User: Which surface of the target does this minibinder cover? The target is a dATP/dGTP pyrophosphohydrolase domain-containing protein from Enterobacteriaceae.

Target sequence: MASLEREQIRHEHAKWSDSTFGCVGPIGPLKHLSKEALEAAAEPDDLSEWADMQFLLWDAQRRAGISDAEITAAMENKLKINMERQWPEPKDGEPRLHIKEHGNSPVTPDGWISCSERMPNTKTAVLVAVEFDRKGDWRMKWATYIPGHPDANDGWIIPGASWKPSHWMPLPEPPQGVNDAAS

Starting binder: SIAMKFFNIFYLLLEAGDDETAEKLQEKFISWFLKQQNASSDESRKESSKEIVKDLEELKKLAEKRMKKSDKKELYEKVLKLFDQVIEETKSL

Backbone model:
């Protein structure tokens, strides 16, 4: 199918870009995209110029940590604003923070535990997650649950974040085999 | 566990004041974990493990560079030792 083939090409390009350029941010691809856009403007009938722009935009988005769900939501909001001539950003039309009752979220893997259902053992390192204002905008961090700790926020210590988790998962183990016998 | 060694590196980097390297490590670990959970074959799992090894080697180099300008060299020495252990264990997956 055409959309599946497009995603395969996108994925292959991402792997090539990572192996070729390593751990770099989005600024290089964005500056390159600026130059490529001028080349495409000079030859707008040249499909290779359009392909290069698409690859650069995909790569810049990925390196900026922007998911397809995030950019889609941003595009929907921007389109609405453009059609309404800046009217009116809804004061509270943004995504609500709410607890999911079912684990069918596309960005949340199976095995996540709701904080409203069960909390982890104290002083245990876990992965935590919360859905931000936009639907599908899940944030994940390492965290420790230590209620009563002076630096804890609602019992959580989450380096680099101040949000309250809605879900947690035990830190994953590698496939069983070699390591357990030694400990 | 290997996951606990990743987490220990993360906390040691935070203790050393190297928030940038710590955040990069966390992002790479979470990405690798999700790929391992969603892998459809042993080939896919091994490929993603090769990717995280390369990421770990790059982050280790970054940590070595930061250690040279840090007054927390003892913490970085522990970080580098754990990096070597994690890289070796991840290669054996």
């Amino acid at each position: 199918m055409a959309s599946l083939e497009r995603e395969q090409i996108r994925h292959e390009h991402a792997k090539w870009s990572d192996s070729t350029f390593g751990c770099v941010g989005p600024i290089g691809p964005l500056k390159h995209l600026s130059k490529e856009a001028l080349e495409a403007a000079a030859e707008p009938d040249d499909l290779s110029e359009w392909a290069d722009m698409q690859f650069l935009l995909w790569d810049a988005q990925r390196r900026a940590g922007i998911s397809d769900a995030e950019i889609t939501a941003a595009m929907e909001n921007k389109l609405k604003i453009n059609m309404e001539r800046q009217w009116p950003e809804p004061k509270d039309g943004e995504p609500r923070l709410h607890i999911k009752e079912h684990g069918n979220s596309p960005v949340t893997p199976d095995g996540w535990i709701s904080c409203s259902e069960r909390m982890p053992n104290t002083k245990t390192a876990v992965l935590v997650a919360v859905e931000f204002d936009r639907k599908g905008d899940w944030r994940m961090k390492w965290a420790t649950y230590i209620p009563g700790h002076p630096d804890a926020n609602d019992g959580w210590i989450i380096p680099g974040a101040s949000w309250k988790p809605s879900h947690w998962m035990p830190l994953p183990e590698p496939p069983q085999g070699v390591n357990d016998a030694a400990s | 566990s290997i996951a606990m060694k990743f987490f220990n590196i993360f906390y040691l980097l935070l203790e050393a004041g190297d928030d940038e390297t710590a955040e990069k490590l966390q992002e790479k670990f979470i990405s690798w974990f999700l790929k391992q959970q969603n892998a459809s074959s042993d080939e896919s799992r091994k490929e993603s493990s090769k990717e995280i090894v390369k990421d770990l080697e790059e982050l280790k180099k970054l940590a070595e560079k930061r250690m040279k300008k840090s007054d927390k060299k003892e913490l970085y020495e522990k970080v580098l030792k754990l990096f070597d252990q994690v890289i070796e264990e991840t290669k054996s997956l």

Advisor: The site is a largely hydrophobic patch of strands, together with neighbouring loops rich in proline. All structures and outcomes here are computed predictions, so real binding may differ. Each trial is compared with the incumbent, the best design so far.

User: What does p.Ser1Arg do at the binder's N-terminus?

Advisor: The predicted binding is about the same. Neither version can be placed reliably on the target, so no contacts can be assigned to the longer, charged side chain. The start remains the incumbent.

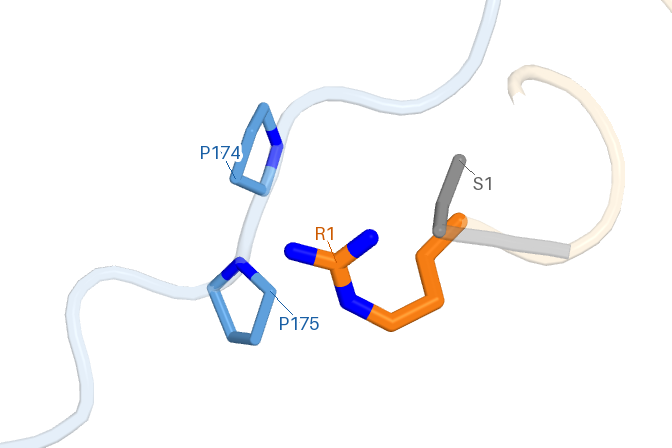
The p.Ser1Arg change beside target Pro174 and Pro175, with the old side chain gray, the new one orange and target residues blue. Throughout, dashed lines are the polar contacts of just the one model drawn; the text counts only contacts that most of the models share.

User: And p.Phe10Val, in helix 1?

Advisor: It is expected to hurt, so phenylalanine stays. Valine offers less hydrophobic surface, a possible cause, though the docking is uncertain both before and after.

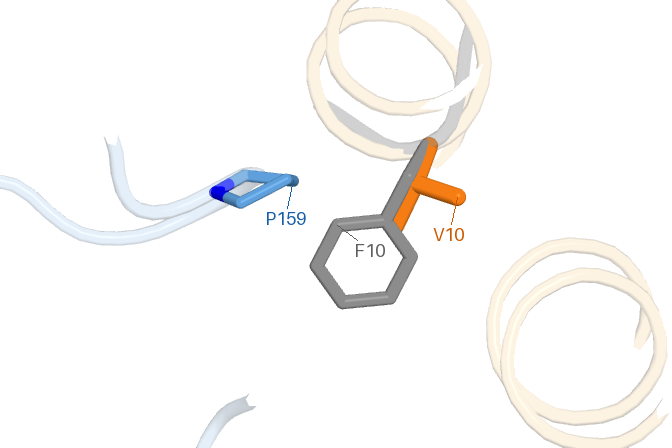
The p.Phe10Val change with target Pro159.

User: What about p.Phe7Val/p.Phe10Val, both in that helix?

Advisor: This variant is less likely to bind, by the model, and is dropped. Two aromatic rings give way to small, branched side chains that suit helices poorly. No dependable contacts are available to explain the result.

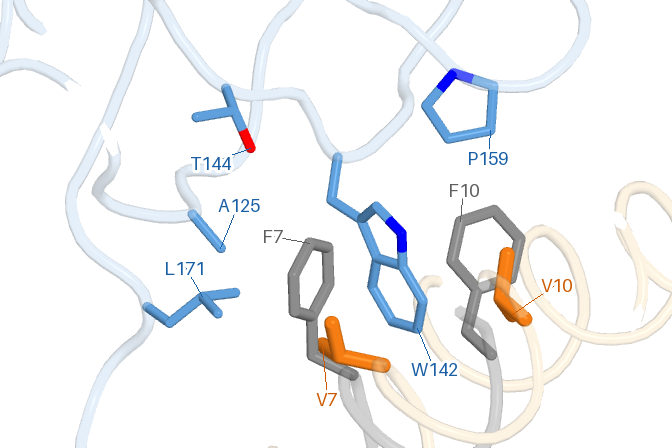
The p.Phe7Val/p.Phe10Val changes with target Ala125, Trp142, Pro159 and Leu171.

User: How does the neighbouring p.Phe6Val fare?

Advisor: It is predicted to destabilize the complex and is set aside. The ring may supply useful packing, but the model settles on no binding arrangement for either design.

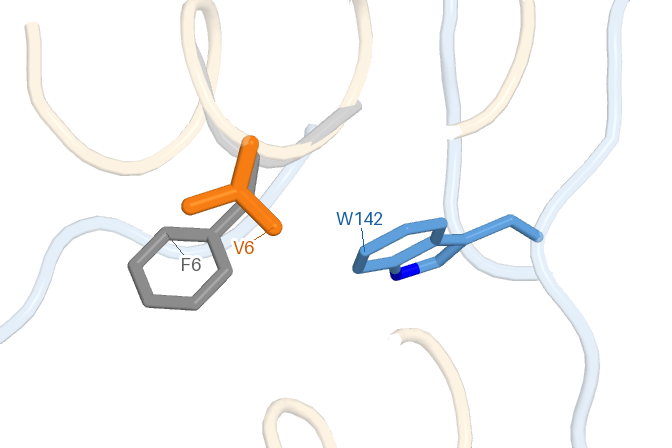
The p.Phe6Val change beside target Trp142.

User: In helix 2, what comes of p.Ile30Ala?

Advisor: That change is expected to hurt, leaving the start as incumbent. Alanine removes most of a hydrophobic side chain; with the binder's placement unresolved, any lost contact is conjecture.

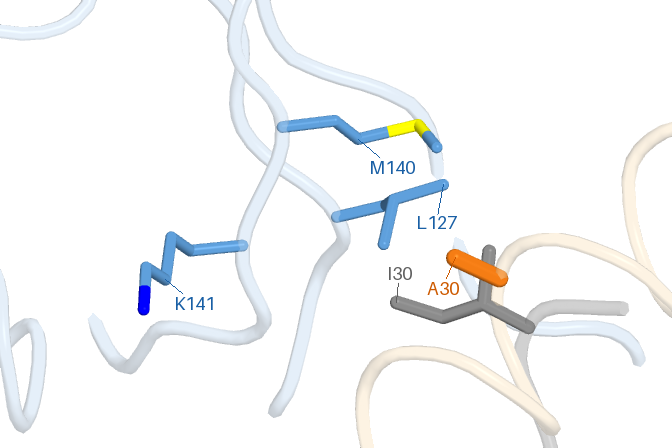
The p.Ile30Ala change with target Leu127, Met140 and Lys141.

User: And p.Leu34Val, a turn further along?

Advisor: The modelled interface improves greatly, and this becomes the incumbent. The binder now takes a defined position, in which its Val34 only grazes target Met140. So light a contact does not explain the gain, though the shorter side chain might let the helix sit closer.

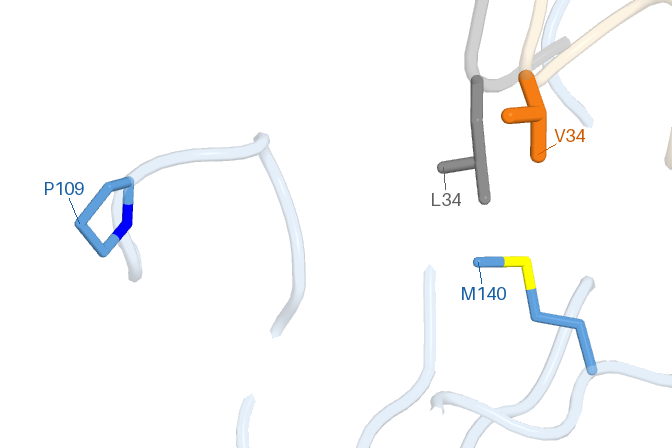
The p.Leu34Val change with target Pro109 and Met140.

User: What happens with p.Ala3Trp, in helix 1?

Advisor: By the model, the design is far less likely to bind, so alanine stays. Binder Ala3 rests against target Leu171 and hydrogen bonds through its backbone to target Glu173. With tryptophan the docking becomes uncertain, suggesting that this close approach leaves no room for a bulky ring.

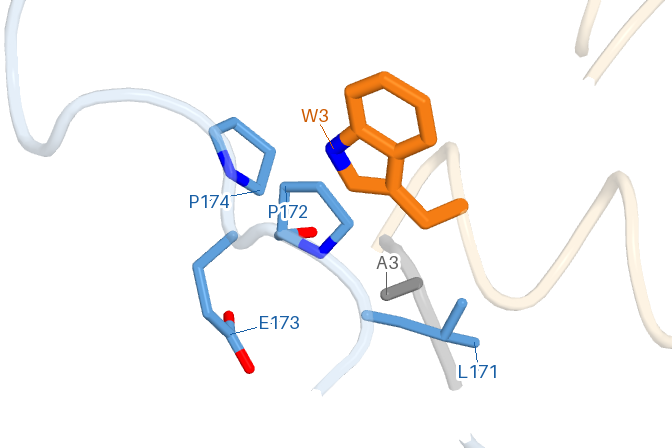
The p.Ala3Trp change beside target Leu171 through Pro174.

User: How about p.Arg45Val, in helix 3?

Advisor: The modelled interface is essentially unchanged, and the incumbent stands. Both side chains merely brush target Pro175, so there is probably little to gain or lose.

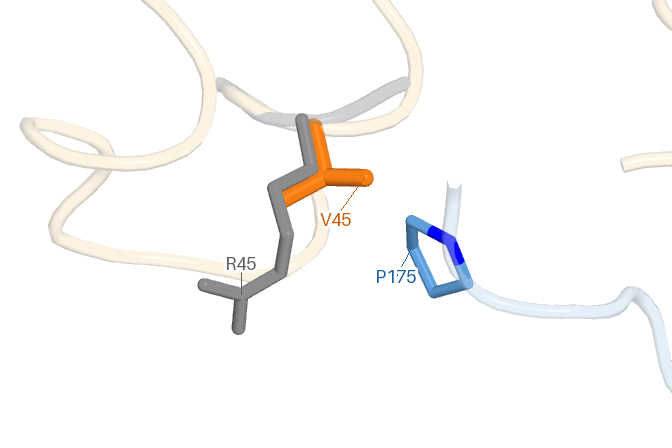
The p.Arg45Val change beside target Pro175.

User: What does p.Phe29Val/p.Lys46Thr do, in helices 2 and 3?

Advisor: The pair is predicted to destabilize the complex severely and is discarded. Binder Phe29 lies against target Trp142 and Pro172, whereas binder Lys46 has no lasting contact with the target. The variant has no reliable placement. Losing the ring is the likelier cause, but this trial cannot separate the changes.

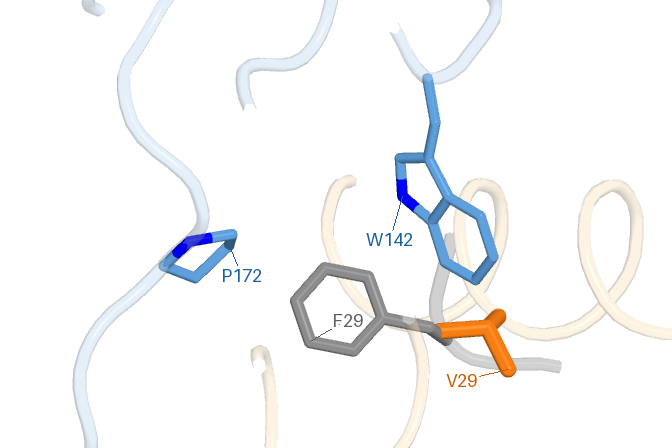
The p.Phe29Val change with target Trp142 and Pro172.

User: And p.Leu93Met, at the C-terminus?

Advisor: It is expected to hurt badly, so leucine stays. Binder Leu93 presses against target Pro174, while methionine finds no steady partner. The backbone hydrogen bond from binder Ala3 to target Glu173 also disappears. Branched leucine may hold this loop better than flexible methionine does.

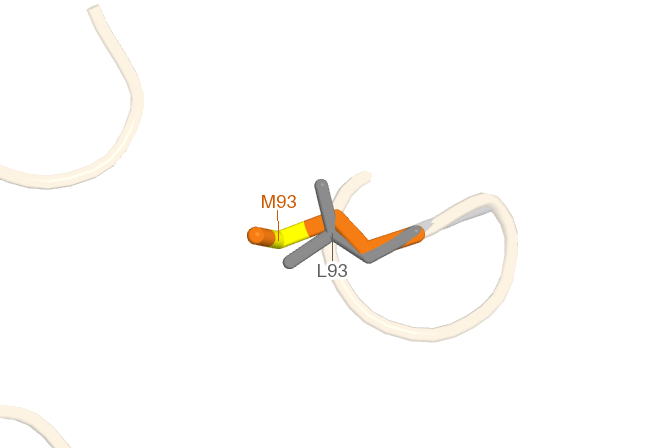
The p.Leu93Met change, with no target residue near enough to draw.

User: What follows from p.Gln26Glu/p.Ser48Leu, in helices 2 and 3?

Advisor: Together they are predicted to stabilize the complex, and both enter the incumbent. Binder Glu26 keeps glutamine's packing against target Lys141 and Trp142 and its hydrogen bond to the latter's backbone, while its negative charge adds a salt bridge to that lysine. Binder Leu48 reaches target Pro175, where serine made no consistent contact.

Elsewhere, binder Phe6 picks up target Pro174, binder Phe33 meets target Trp112, and binder Gln36 hydrogen bonds to the backbone of target Glu173. Binder Ile30 loses target Leu127, and binder Trp32 and Leu93 lose target Pro174. Neither change can be credited alone.

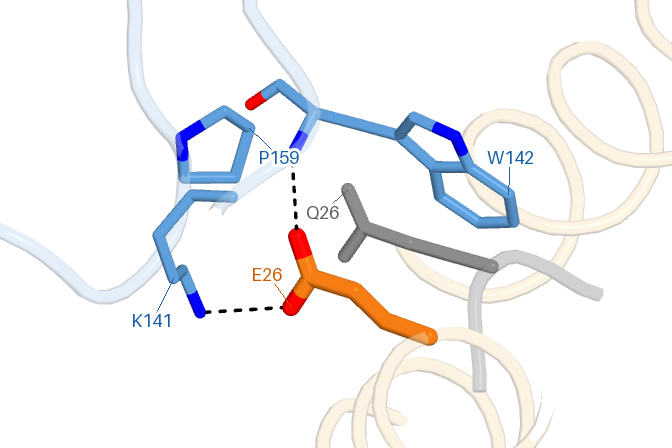
The p.Gln26Glu change with target Lys141, Trp142 and Pro159.

User: What about p.Ser49Arg, in helix 3?

Advisor: It is expected to help and is carried forward. Serine hardly reaches target Pro175, but arginine lies against it and hydrogen bonds to its backbone. A long hydrocarbon stem ending in hydrogen bond donors plausibly suits both the proline ring and its carbonyl. Binder Arg45 also settles against that proline, and binder Leu93 regains target Pro174.

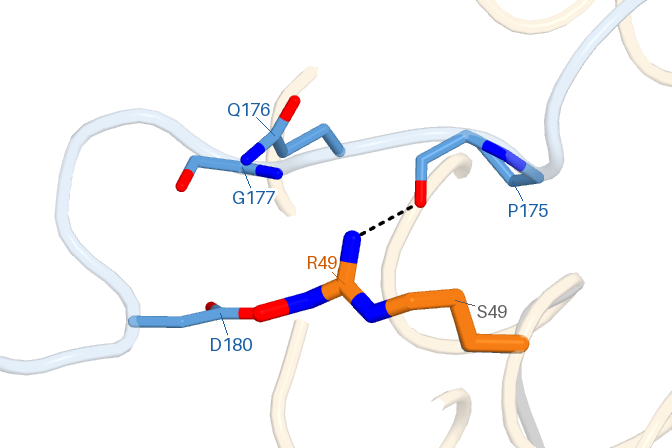
The p.Ser49Arg change with target Pro175, Gln176, Gly177 and Asp180.

User: And p.Arg49Phe at the same position?

Advisor: The modelled interface deteriorates, so arginine stays. Phenylalanine gives up the packing and hydrogen bond at target Pro175 and only skims target Gln176 and Gly177. Binder Gln36 loses its bond to target Glu173, and binder Arg45 its packing, although binder Phe7 and Ile30 gain target Leu171 and Leu127, respectively. Bulk alone seems insufficient here.

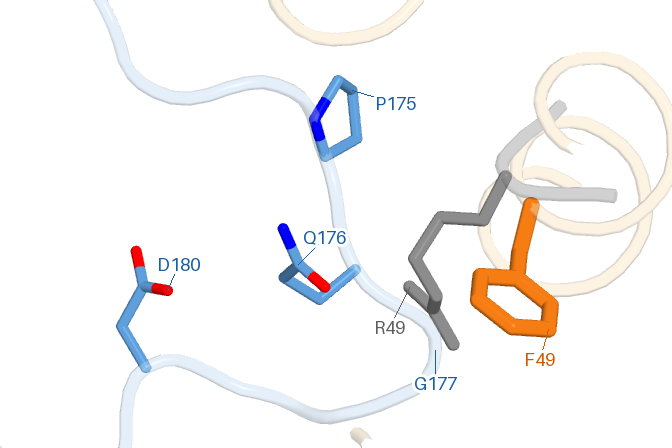
The p.Arg49Phe change with target Pro175, Gln176, Gly177 and Asp180.

User: How does p.Phe29Ile/p.Phe33Glu fare, in helix 2?

Advisor: Binding becomes far less likely, by the model, and neither change is kept. In the incumbent, binder Phe29 contacts target Trp142 and Pro172, and binder Phe33 nestles among target Trp112, Leu127, Met140, Met169 and Pro172. The variant no longer docks convincingly. Burying a charge in that hydrophobic cluster is probably costly, but either change could be responsible.

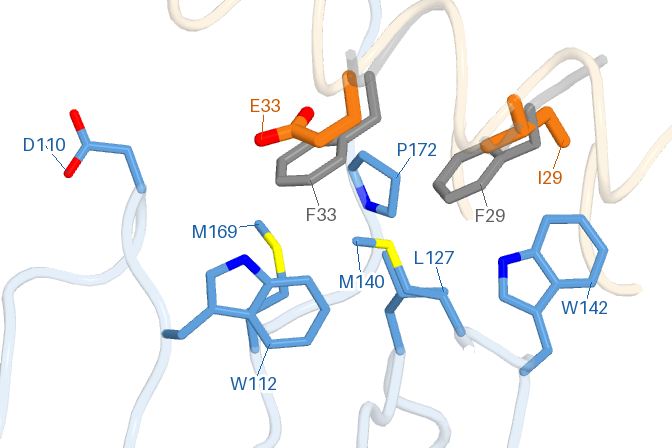
The p.Phe29Ile/p.Phe33Glu changes with target Trp112, Leu127, Met140, Trp142, Met169 and Pro172.

User: What does p.Phe29Leu do alone?

Advisor: It is predicted to destabilize the complex greatly, and the incumbent stands. Without the ring against target Trp142 and Pro172, the binder loses its defined position. Leucine is hydrophobic too, so phenylalanine's size and flat face appear to matter, consistent with the variants carrying valine or isoleucine here.

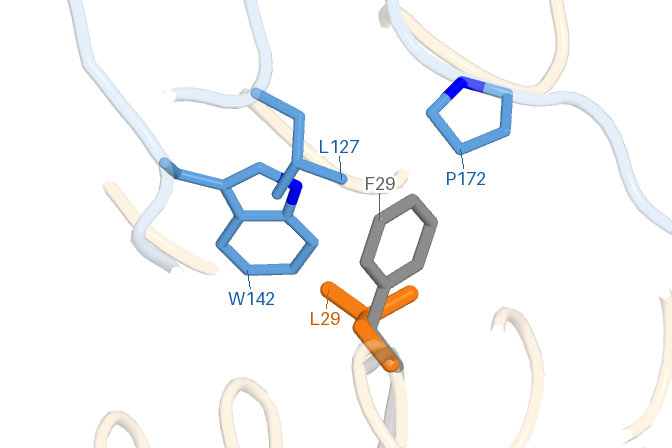
The p.Phe29Leu change with target Leu127, Trp142 and Pro172.

User: And p.Phe7Leu, in helix 1?

Advisor: It is expected to make little difference, and the incumbent is retained. Leucine covers target Ala125 and Trp142 as phenylalanine does, although binder Ala3 and Met4 lose their packing against target Glu173 and Ala125, respectively. This position apparently can do without a ring.

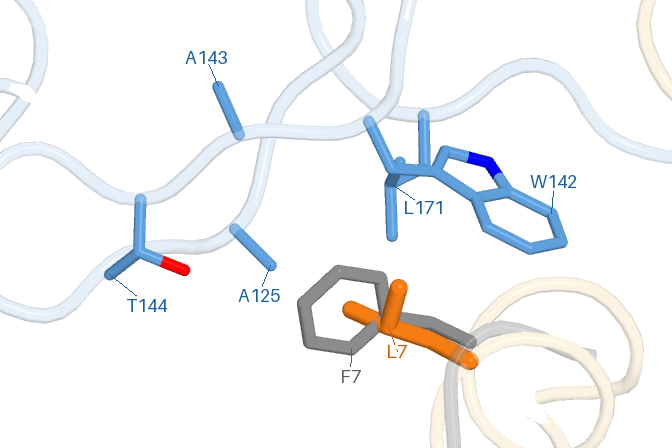
The p.Phe7Leu change with target Ala125, Trp142, Thr144 and Leu171.

User: Which design comes out best overall?

Advisor: The one carrying p.Gln26Glu/p.Leu34Val/p.Ser48Leu/p.Ser49Arg. By the model, it is far more likely to bind than the start, and its interface is confidently predicted.

Final binder: SIAMKFFNIFYLLLEAGDDETAEKLEEKFISWFVKQQNASSDESRKELRKEIVKDLEELKKLAEKRMKKSDKKELYEKVLKLFDQVIEETKSL

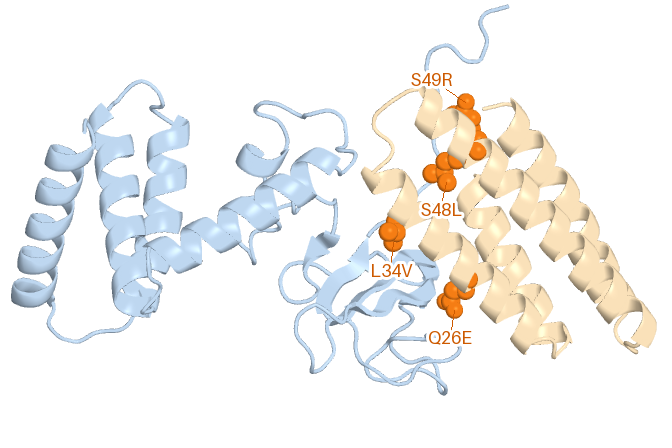
The whole final complex, with the target pale blue, the binder pale orange and side chains that differ from the start as orange spheres.

User: What does this target want from a binder?

Advisor: The predictions favor an aromatic centre, with binder Phe29 against target Trp142 and Pro172, binder Phe33 in the adjacent hydrophobic cluster, and binder Phe6 and Phe10 around the same tryptophan. Binder position 7 accepts phenylalanine or leucine, while smaller residues are preferred at positions 3 and 34, namely alanine and valine.

Around that centre, they favor binder Glu26 by target Lys141 together with binder Leu48 on target Pro175, a pair assessed only jointly. The target's proline-rich loop takes hydrogen bonds to its backbone from binder Gln36 and Arg49, and packing from binder Leu93.

On the binder, the predictions argue against tryptophan at position 3, valine at 6 or 10, an aliphatic residue at 29, alanine at 30, phenylalanine at 49 and methionine at 93. A charge at 33 is suspect too, though no trial isolates it.